Student: The target is a bacterial chalcone isomerase domain-containing protein: MKNCLLYCIVLTLFFSLTGNPAQARERAGVKFEESISIEGTELTLNGLALRSERVLFMNFNIYAAGLYVLNKTQDAEAILASDTPRHLVTHFLHSRVSRKELTDAWKESFTRHNYQGEKVDQFIAFHSEEMKRGEKMIFTYIPGKGTTVTMKGKVCGTIPGKDFADALFSIYIGNNAGLPRIRDGLLGR

The starting nanobody, numbered sequentially like the target, is: QVQLVESGGGLVQAGGSLKVSCAASGRLSERSSLAWFRQAPGKEREFVSGIFPGGELFYADSVKGRFTISRDNTKNTVSLQMDSLKPEDTAVYYCAAEDIKNLLAPGPERNVYWGQGTQVTVSS

In silico complex, binder last:
Amino acid sequence: MKNCLLYCIVLTLFFSLTGNPAQARERAGVKFEESISIEGTELTLNGLALRSERVLFMNFNIYAAGLYVLNKTQDAEAILASDTPRHLVTHFLHSRVSRKELTDAWKESFTRHNYQGEKVDQFIAFHSEEMKRGEKMIFTYIPGKGTTVTMKGKVCGTIPGKDFADALFSIYIGNNAGLPRIRDGLLGR
Amino acid sequence: QVQLVESGGGLVQAGGSLKVSCAASGRLSERSSLAWFRQAPGKEREFVSGIFPGGELFYADSVKGRFTISRDNTKNTVSLQMDSLKPEDTAVYYCAAEDIKNLLAPGPERNVYWGQGTQVTVSS
């Protein structure tokens, strides 16, 4: 197994050469590479956001998020109208976010965006566990394939259709986004 | 509907210790945060210490290392143990609770409750 260590080193160096550390942005101690490869297509980091809250004058961070798109833009409609790959990474910073909090927030958010049905039920069913500090929630839209949901490094499933992808990403960047600071950050504003 | 009642205030010599407690009557959600604030004469109310539902603790710099906050969910109480007290700790101490239904909701619904306060006086 000497070659296992060499493969690990070579693989690390190969990724390091393609993902130069000087080509990364940071938010709240979380690094996001400026570019990533998704199924052979290079996507660029469009923007970063930090979700924080103030409770009884105590400030805390909930998550940092990064949006990757084919062509950088500050215009949400340019992203939503196009049928190109989209990749959103949410890195949780709070010690614990419960399963109920996640699923209830999704139900409220999809309702606010006038999107209901079996695809929403399927999406919510993927949220089977709580999220802890350091864990990731990832949404990857690929035209013709759909939106793949990855939770804690585990692929949960893929929901077909651009209609669902537009609804999901509109929650983050659309005109009716409930968190304008998150929208603006992800749009590079 | 939720009522917060502080107790344990009083007069204490500098360098001494005192424990204040806050009991909640009524139901707070498991997502409720609890905190102590204080207000000295002629000053604005200031944050002292707080505790999140997950147990994360917060302290103002002026009390860090001297004060300890704790929560007893079975008795629905929050307490503040105050050691090495100084005259500048003299204030009315208020218990506060903020009940947030969902931390992730856009514009989360919040209810904030305040106690009536308990006087802590530290003599030199």

Tutor: All structures and outcomes here are computed predictions, untested by experiment.

Student: What do the nanobody substitutions E98L/N102R/A105W in CDR3 do?

Tutor: Predicted binding is greatly reduced. In the parent sequence, E98 and N102 hydrogen-bond to the backbone of target L56 and E101, respectively. Leucine's side chain cannot form such a bond, but the variant has no reliable pose, so the cause is uncertain.

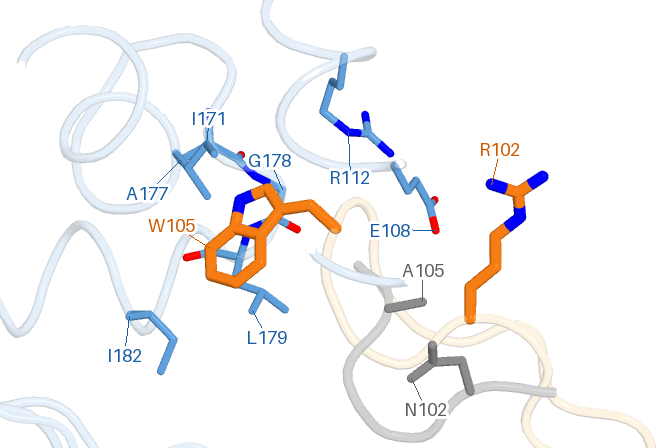
A105W/N102R laid onto the earlier pose near target E108, R112 and L179, with old side chains gray, new ones orange and target residues blue. Here and below, any dashes link polar atoms that lie close in one sampled model; some don't hold up in repeat predictions, and the text doesn't count them.

Student: And A96M/L104Y?

Tutor: It scores far below the parent sequence. Binder A96 originally touches target L56, while L104 nestles against target V97, L102 and A105. The larger replacements may not fit, though this pose is also too uncertain to tell.

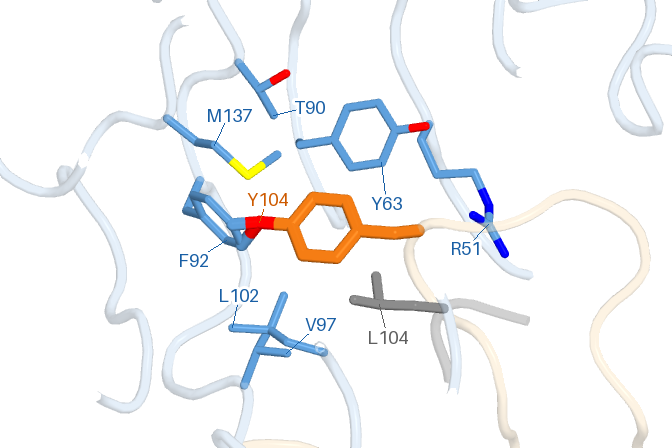
L104Y among target Y63, F92, V97 and L102.

Student: What about L103I/A105L/G107S?

Tutor: Predicted binding is improved, and this becomes the parent sequence. L105 reaches target helix residues A105 and E108, plausibly covering surface that alanine leaves open. I103 keeps its backbone bond to target R51 but loses contact with H94 and E101, and position 107 stays free. No substitution can be credited alone.

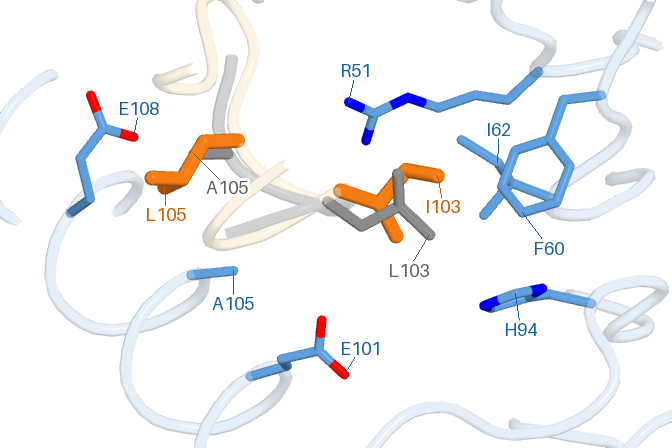
L103I/A105L with target R51, I62, A105 and E108.

Student: How does P106S fare?

Tutor: Predicted binding is essentially unchanged, so proline stays. It rests against target G178, which serine only grazes, suggesting that this contact contributes little.

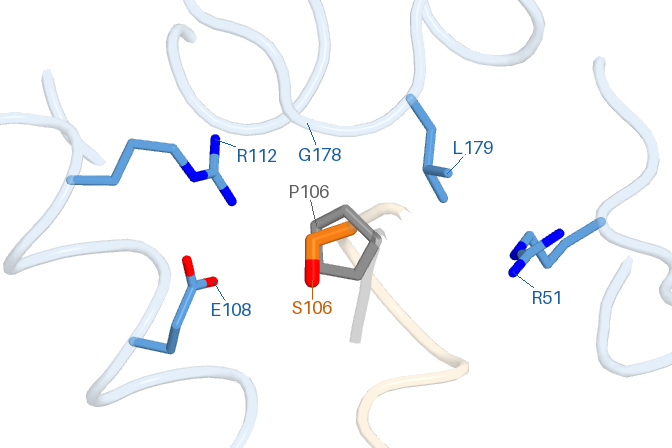
P106S near target G178 and L179.

Student: And F58K, in CDR2?

Tutor: That brings a predicted gain and is carried forward. Phenylalanine touches target M58, whereas lysine lies against both M58 and F60, presumably using its hydrocarbon stem. Binder F52 and P53 also gain packing around target V55 and L56, while binder A35 and F37 lose theirs against target L56, so the benefit may reflect a broader shift in fit.

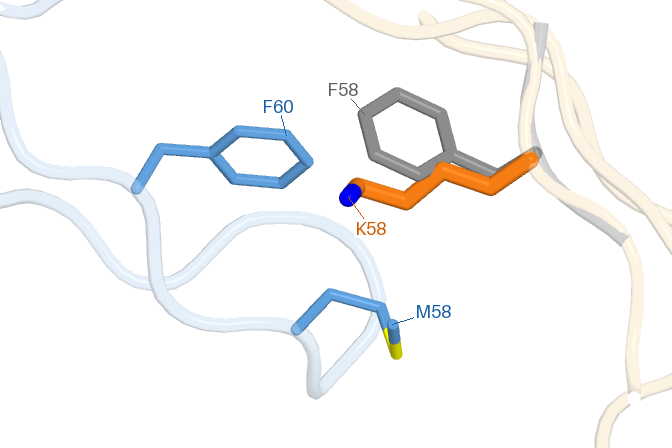
F58K beside target M58 and F60, with the old binder laid onto the new pose.

Student: What happens in the round with I103L/L104N?

Tutor: There is a large predicted loss. L103 retains isoleucine's contacts, but N104 keeps only V97 from the target pocket of Y63, V97, L102 and A105. A polar amide probably suits that hydrophobic site poorly.

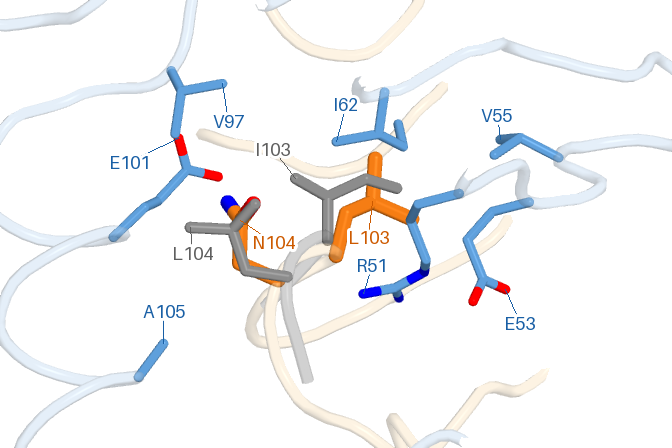
I103L/L104N with target E53, I62, V97 and A105.

Student: And G55D/K58L?

Tutor: This scores above the parent sequence and replaces it. L58 keeps the packing against target F60 but not M58, and D55 just brushes target R96. Their opposite charges might help, but the contacts do not clearly explain the gain.

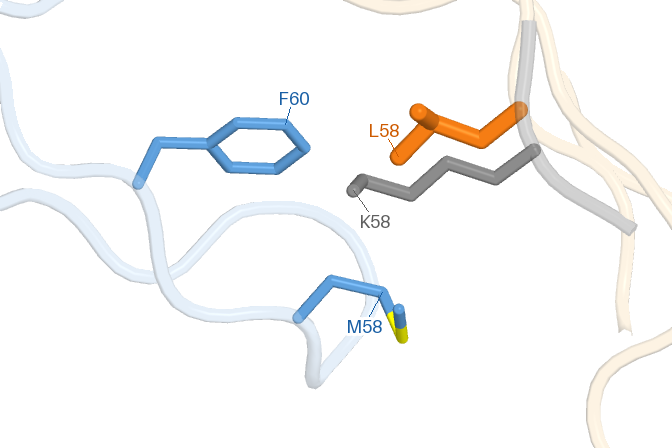
K58L beside target M58 and F60.

Student: What does I103V do?

Tutor: It leaves predicted binding about the same, and isoleucine is retained. Valine keeps the backbone bond to target R51 and the packing against I62. It gives up target E53, which binder I100 now touches, perhaps compensating.

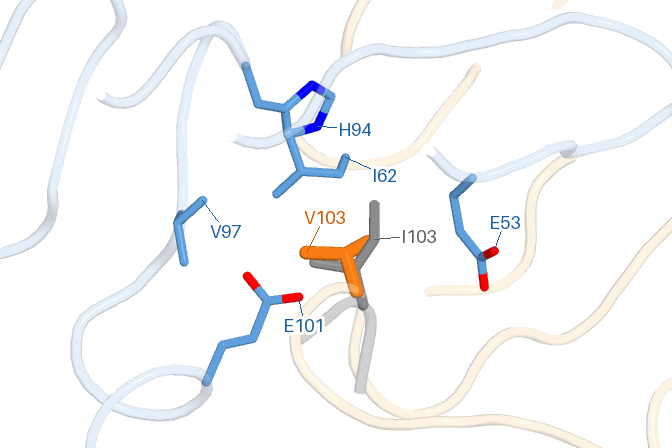
I103V near target E53 and I62.

Student: How about L104F?

Tutor: Predicted binding is sharply reduced. The ring reaches target I62 and F92, keeps Y63, V97 and L102, and loses A105. Since this substitution comes alone, it suggests that the pocket needs leucine's shape as well as its hydrophobicity.

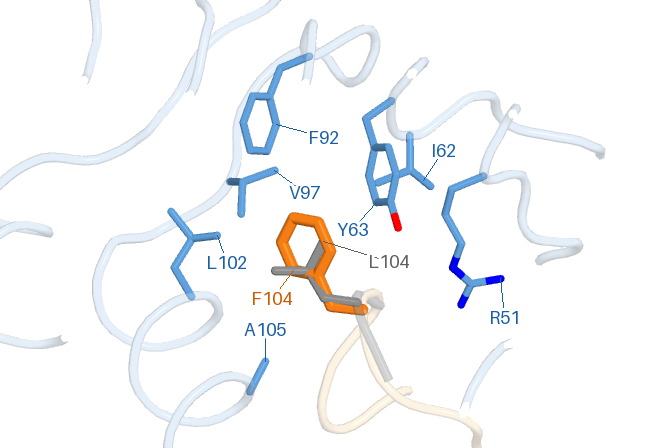
L104F among target I62, Y63, F92, V97 and L102.

Student: And A35W/G54E/L105T?

Tutor: The variant scores far below the parent sequence. W35 meets target V55 and L56, and E54 forms a salt bridge with target R133. However, binder P53 and E56 lose their hydrogen bonds to target H94 and S95, and the shorter T105 no longer packs against target E108. Those losses may outweigh the additions.

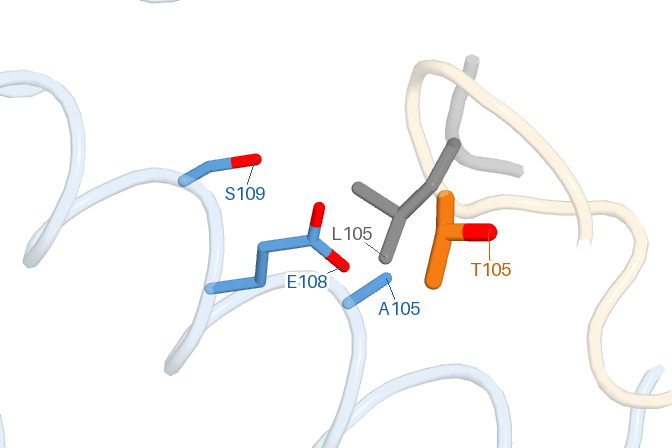
L105T beside target A105, E108 and S109.

Student: What comes of F52P/L104V?

Tutor: A large predicted loss. Binder F52 spreads across target V55, L56, M58 and F60, whereas proline reaches only M58. V104 retains just target A105 from its pocket. Both remove hydrophobic packing, so either could be responsible.

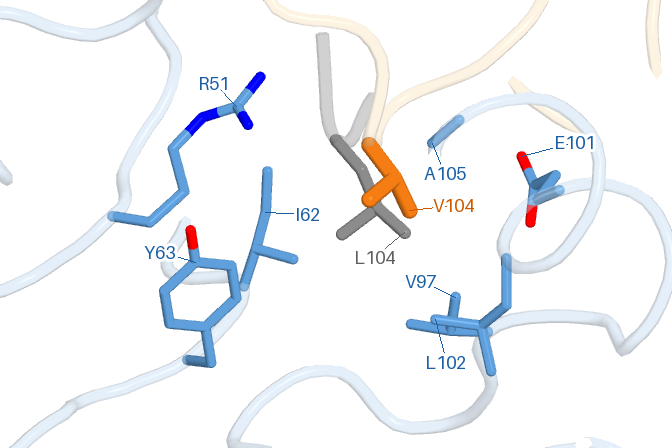
L104V with target Y63, V97, L102 and A105.

Student: And L34M/L105R?

Tutor: Predicted binding is reduced. Position 34 hardly meets the target either way. R105 gains a salt bridge to target E108 but loses its backbone bond to R51, and binder P106 leaves target G178 and L179. The charge pair apparently cannot offset this rearrangement.

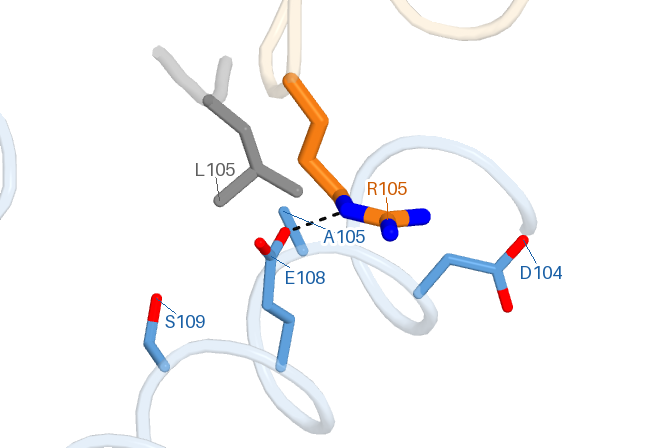
L105R near target D104, A105 and E108.

Student: How does G54D/P106W compare?

Tutor: It falls far below the parent sequence. D54 pairs with target R133, but the CDR2 bonds to target H94 and S95 disappear, as they do with E54. Glycine may be what permits that loop's fit. W106 also trades target L179 for R112, so the blame cannot be separated.

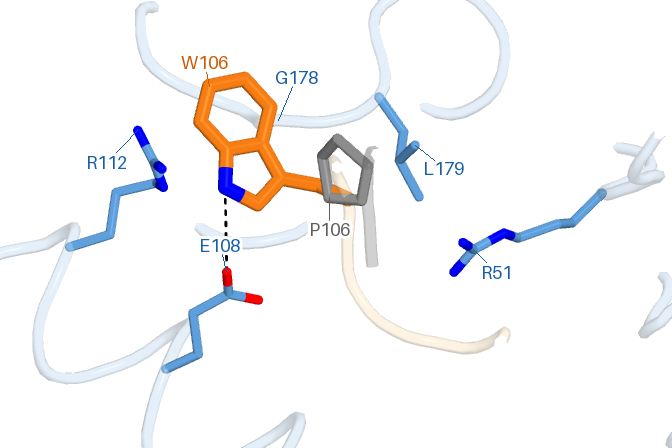
P106W near target R112, G178 and L179.

Student: What about L58K/I100V/L105A?

Tutor: This round gives a predicted loss. K58 regains target M58 and V100 still touches target V55, but alanine at 105 gives up the helix packing and its backbone bond to target R51. That is the likeliest cause, although reverting position 58 may contribute.

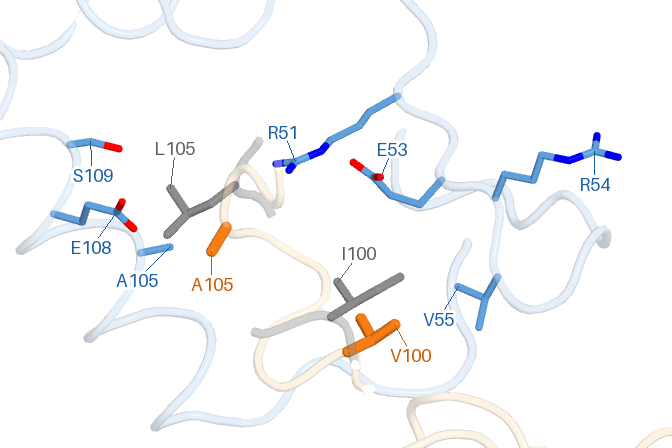
I100V/L105A with target R51, V55, A105 and E108.

Student: And E98I/I100E?

Tutor: Predicted binding is much reduced. I98 lies against target V55 and L56 but cannot make glutamate's hydrogen bond to the L56 backbone. E100 loses target V55, and its charge may be unwelcome near target E53.

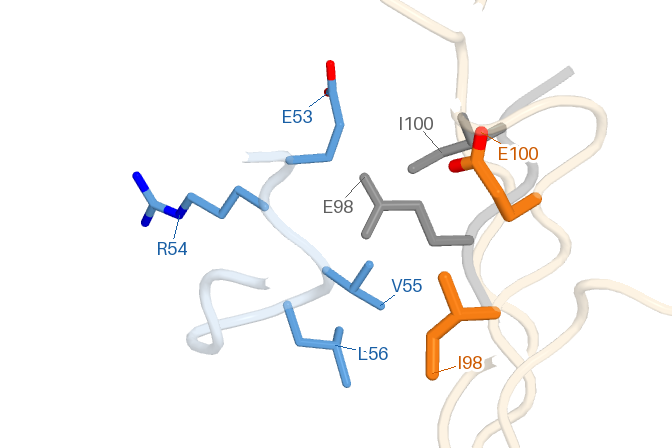
E98I/I100E along target E53, R54, V55 and L56.

Student: What follows from D55Y/R110L/V112M?

Tutor: The predicted loss is large. Binder R110 forms a salt bridge with target E53 and a hydrogen bond to the R54 backbone, and leucine supplies neither. Y55 remains peripheral and M112 keeps valine's contacts with target L56 and F57, making R110L the main suspect.

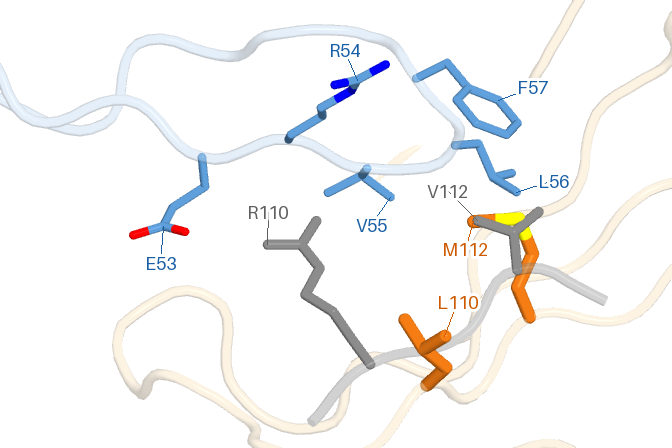
R110L/V112M with target E53, R54, L56 and F57.

Student: And L105R/V112I?

Tutor: It scores below the parent sequence. I112 preserves the packing against target L56 and F57, while R105 again gains a salt bridge to target E108 and loses its bond to R51. The repetition suggests that leucine suits this position better.

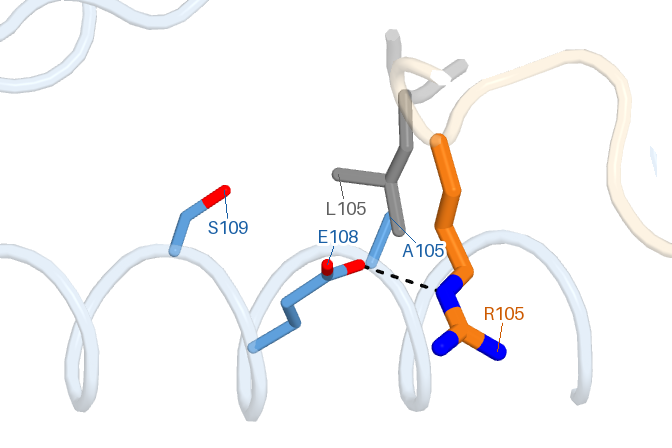
L105R beside target A105, E108 and S109.

Student: How does F52M/I100R/I103Y do?

Tutor: Predicted binding is greatly reduced. M52 only skims the hydrophobic patch that phenylalanine covers. R100 pairs with target E53, but binder R110 loses that same partner. The bulky Y103 bonds to the target R96 backbone while binder L104 loses target Y63. The new contacts seem to come at the expense of established ones.

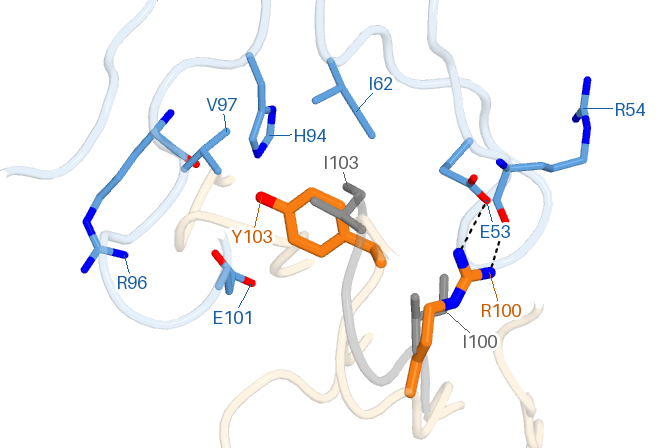
I100R/I103Y with target E53, R54, I62 and R96.

Student: Which design is best overall?

Tutor: The one carrying G55D/F58L/L103I/A105L/G107S, which scores far above the start and has a confidently predicted interface: QVQLVESGGGLVQAGGSLKVSCAASGRLSERSSLAWFRQAPGKEREFVSGIFPGDELLYADSVKGRFTISRDNTKNTVSLQMDSLKPEDTAVYYCAAEDIKNILLPSPERNVYWGQGTQVTVSS

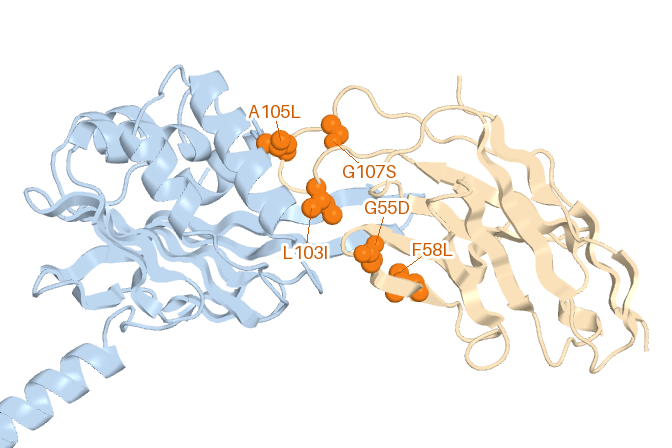
The final complex, with the target pale blue, the binder pale orange and side chains differing from the start as orange spheres.

Student: What does this target want from a binder?

Tutor: The predictions favor closely fitting aliphatic side chains in CDR3: leucine at 104 in the pocket around target V97 and L102, leucine at 105 against the helix, and isoleucine or valine at 103, with backbone bonds to target R51. In CDR2, they favor aromatic F52 over the hydrophobic stretch from target V55 to F60, with binder L58 alongside. Binder E98 and R110 appear to be polar anchors to the target L56 backbone and E53, while keeping binder G54 may preserve the bonds to target H94 and S95.

They disfavor aromatic, polar or smaller residues at 104, and new salt bridges that displace existing contacts. Much of this rests on combined substitutions, so the preference for leucine over phenylalanine at 104 is among the firmest lessons.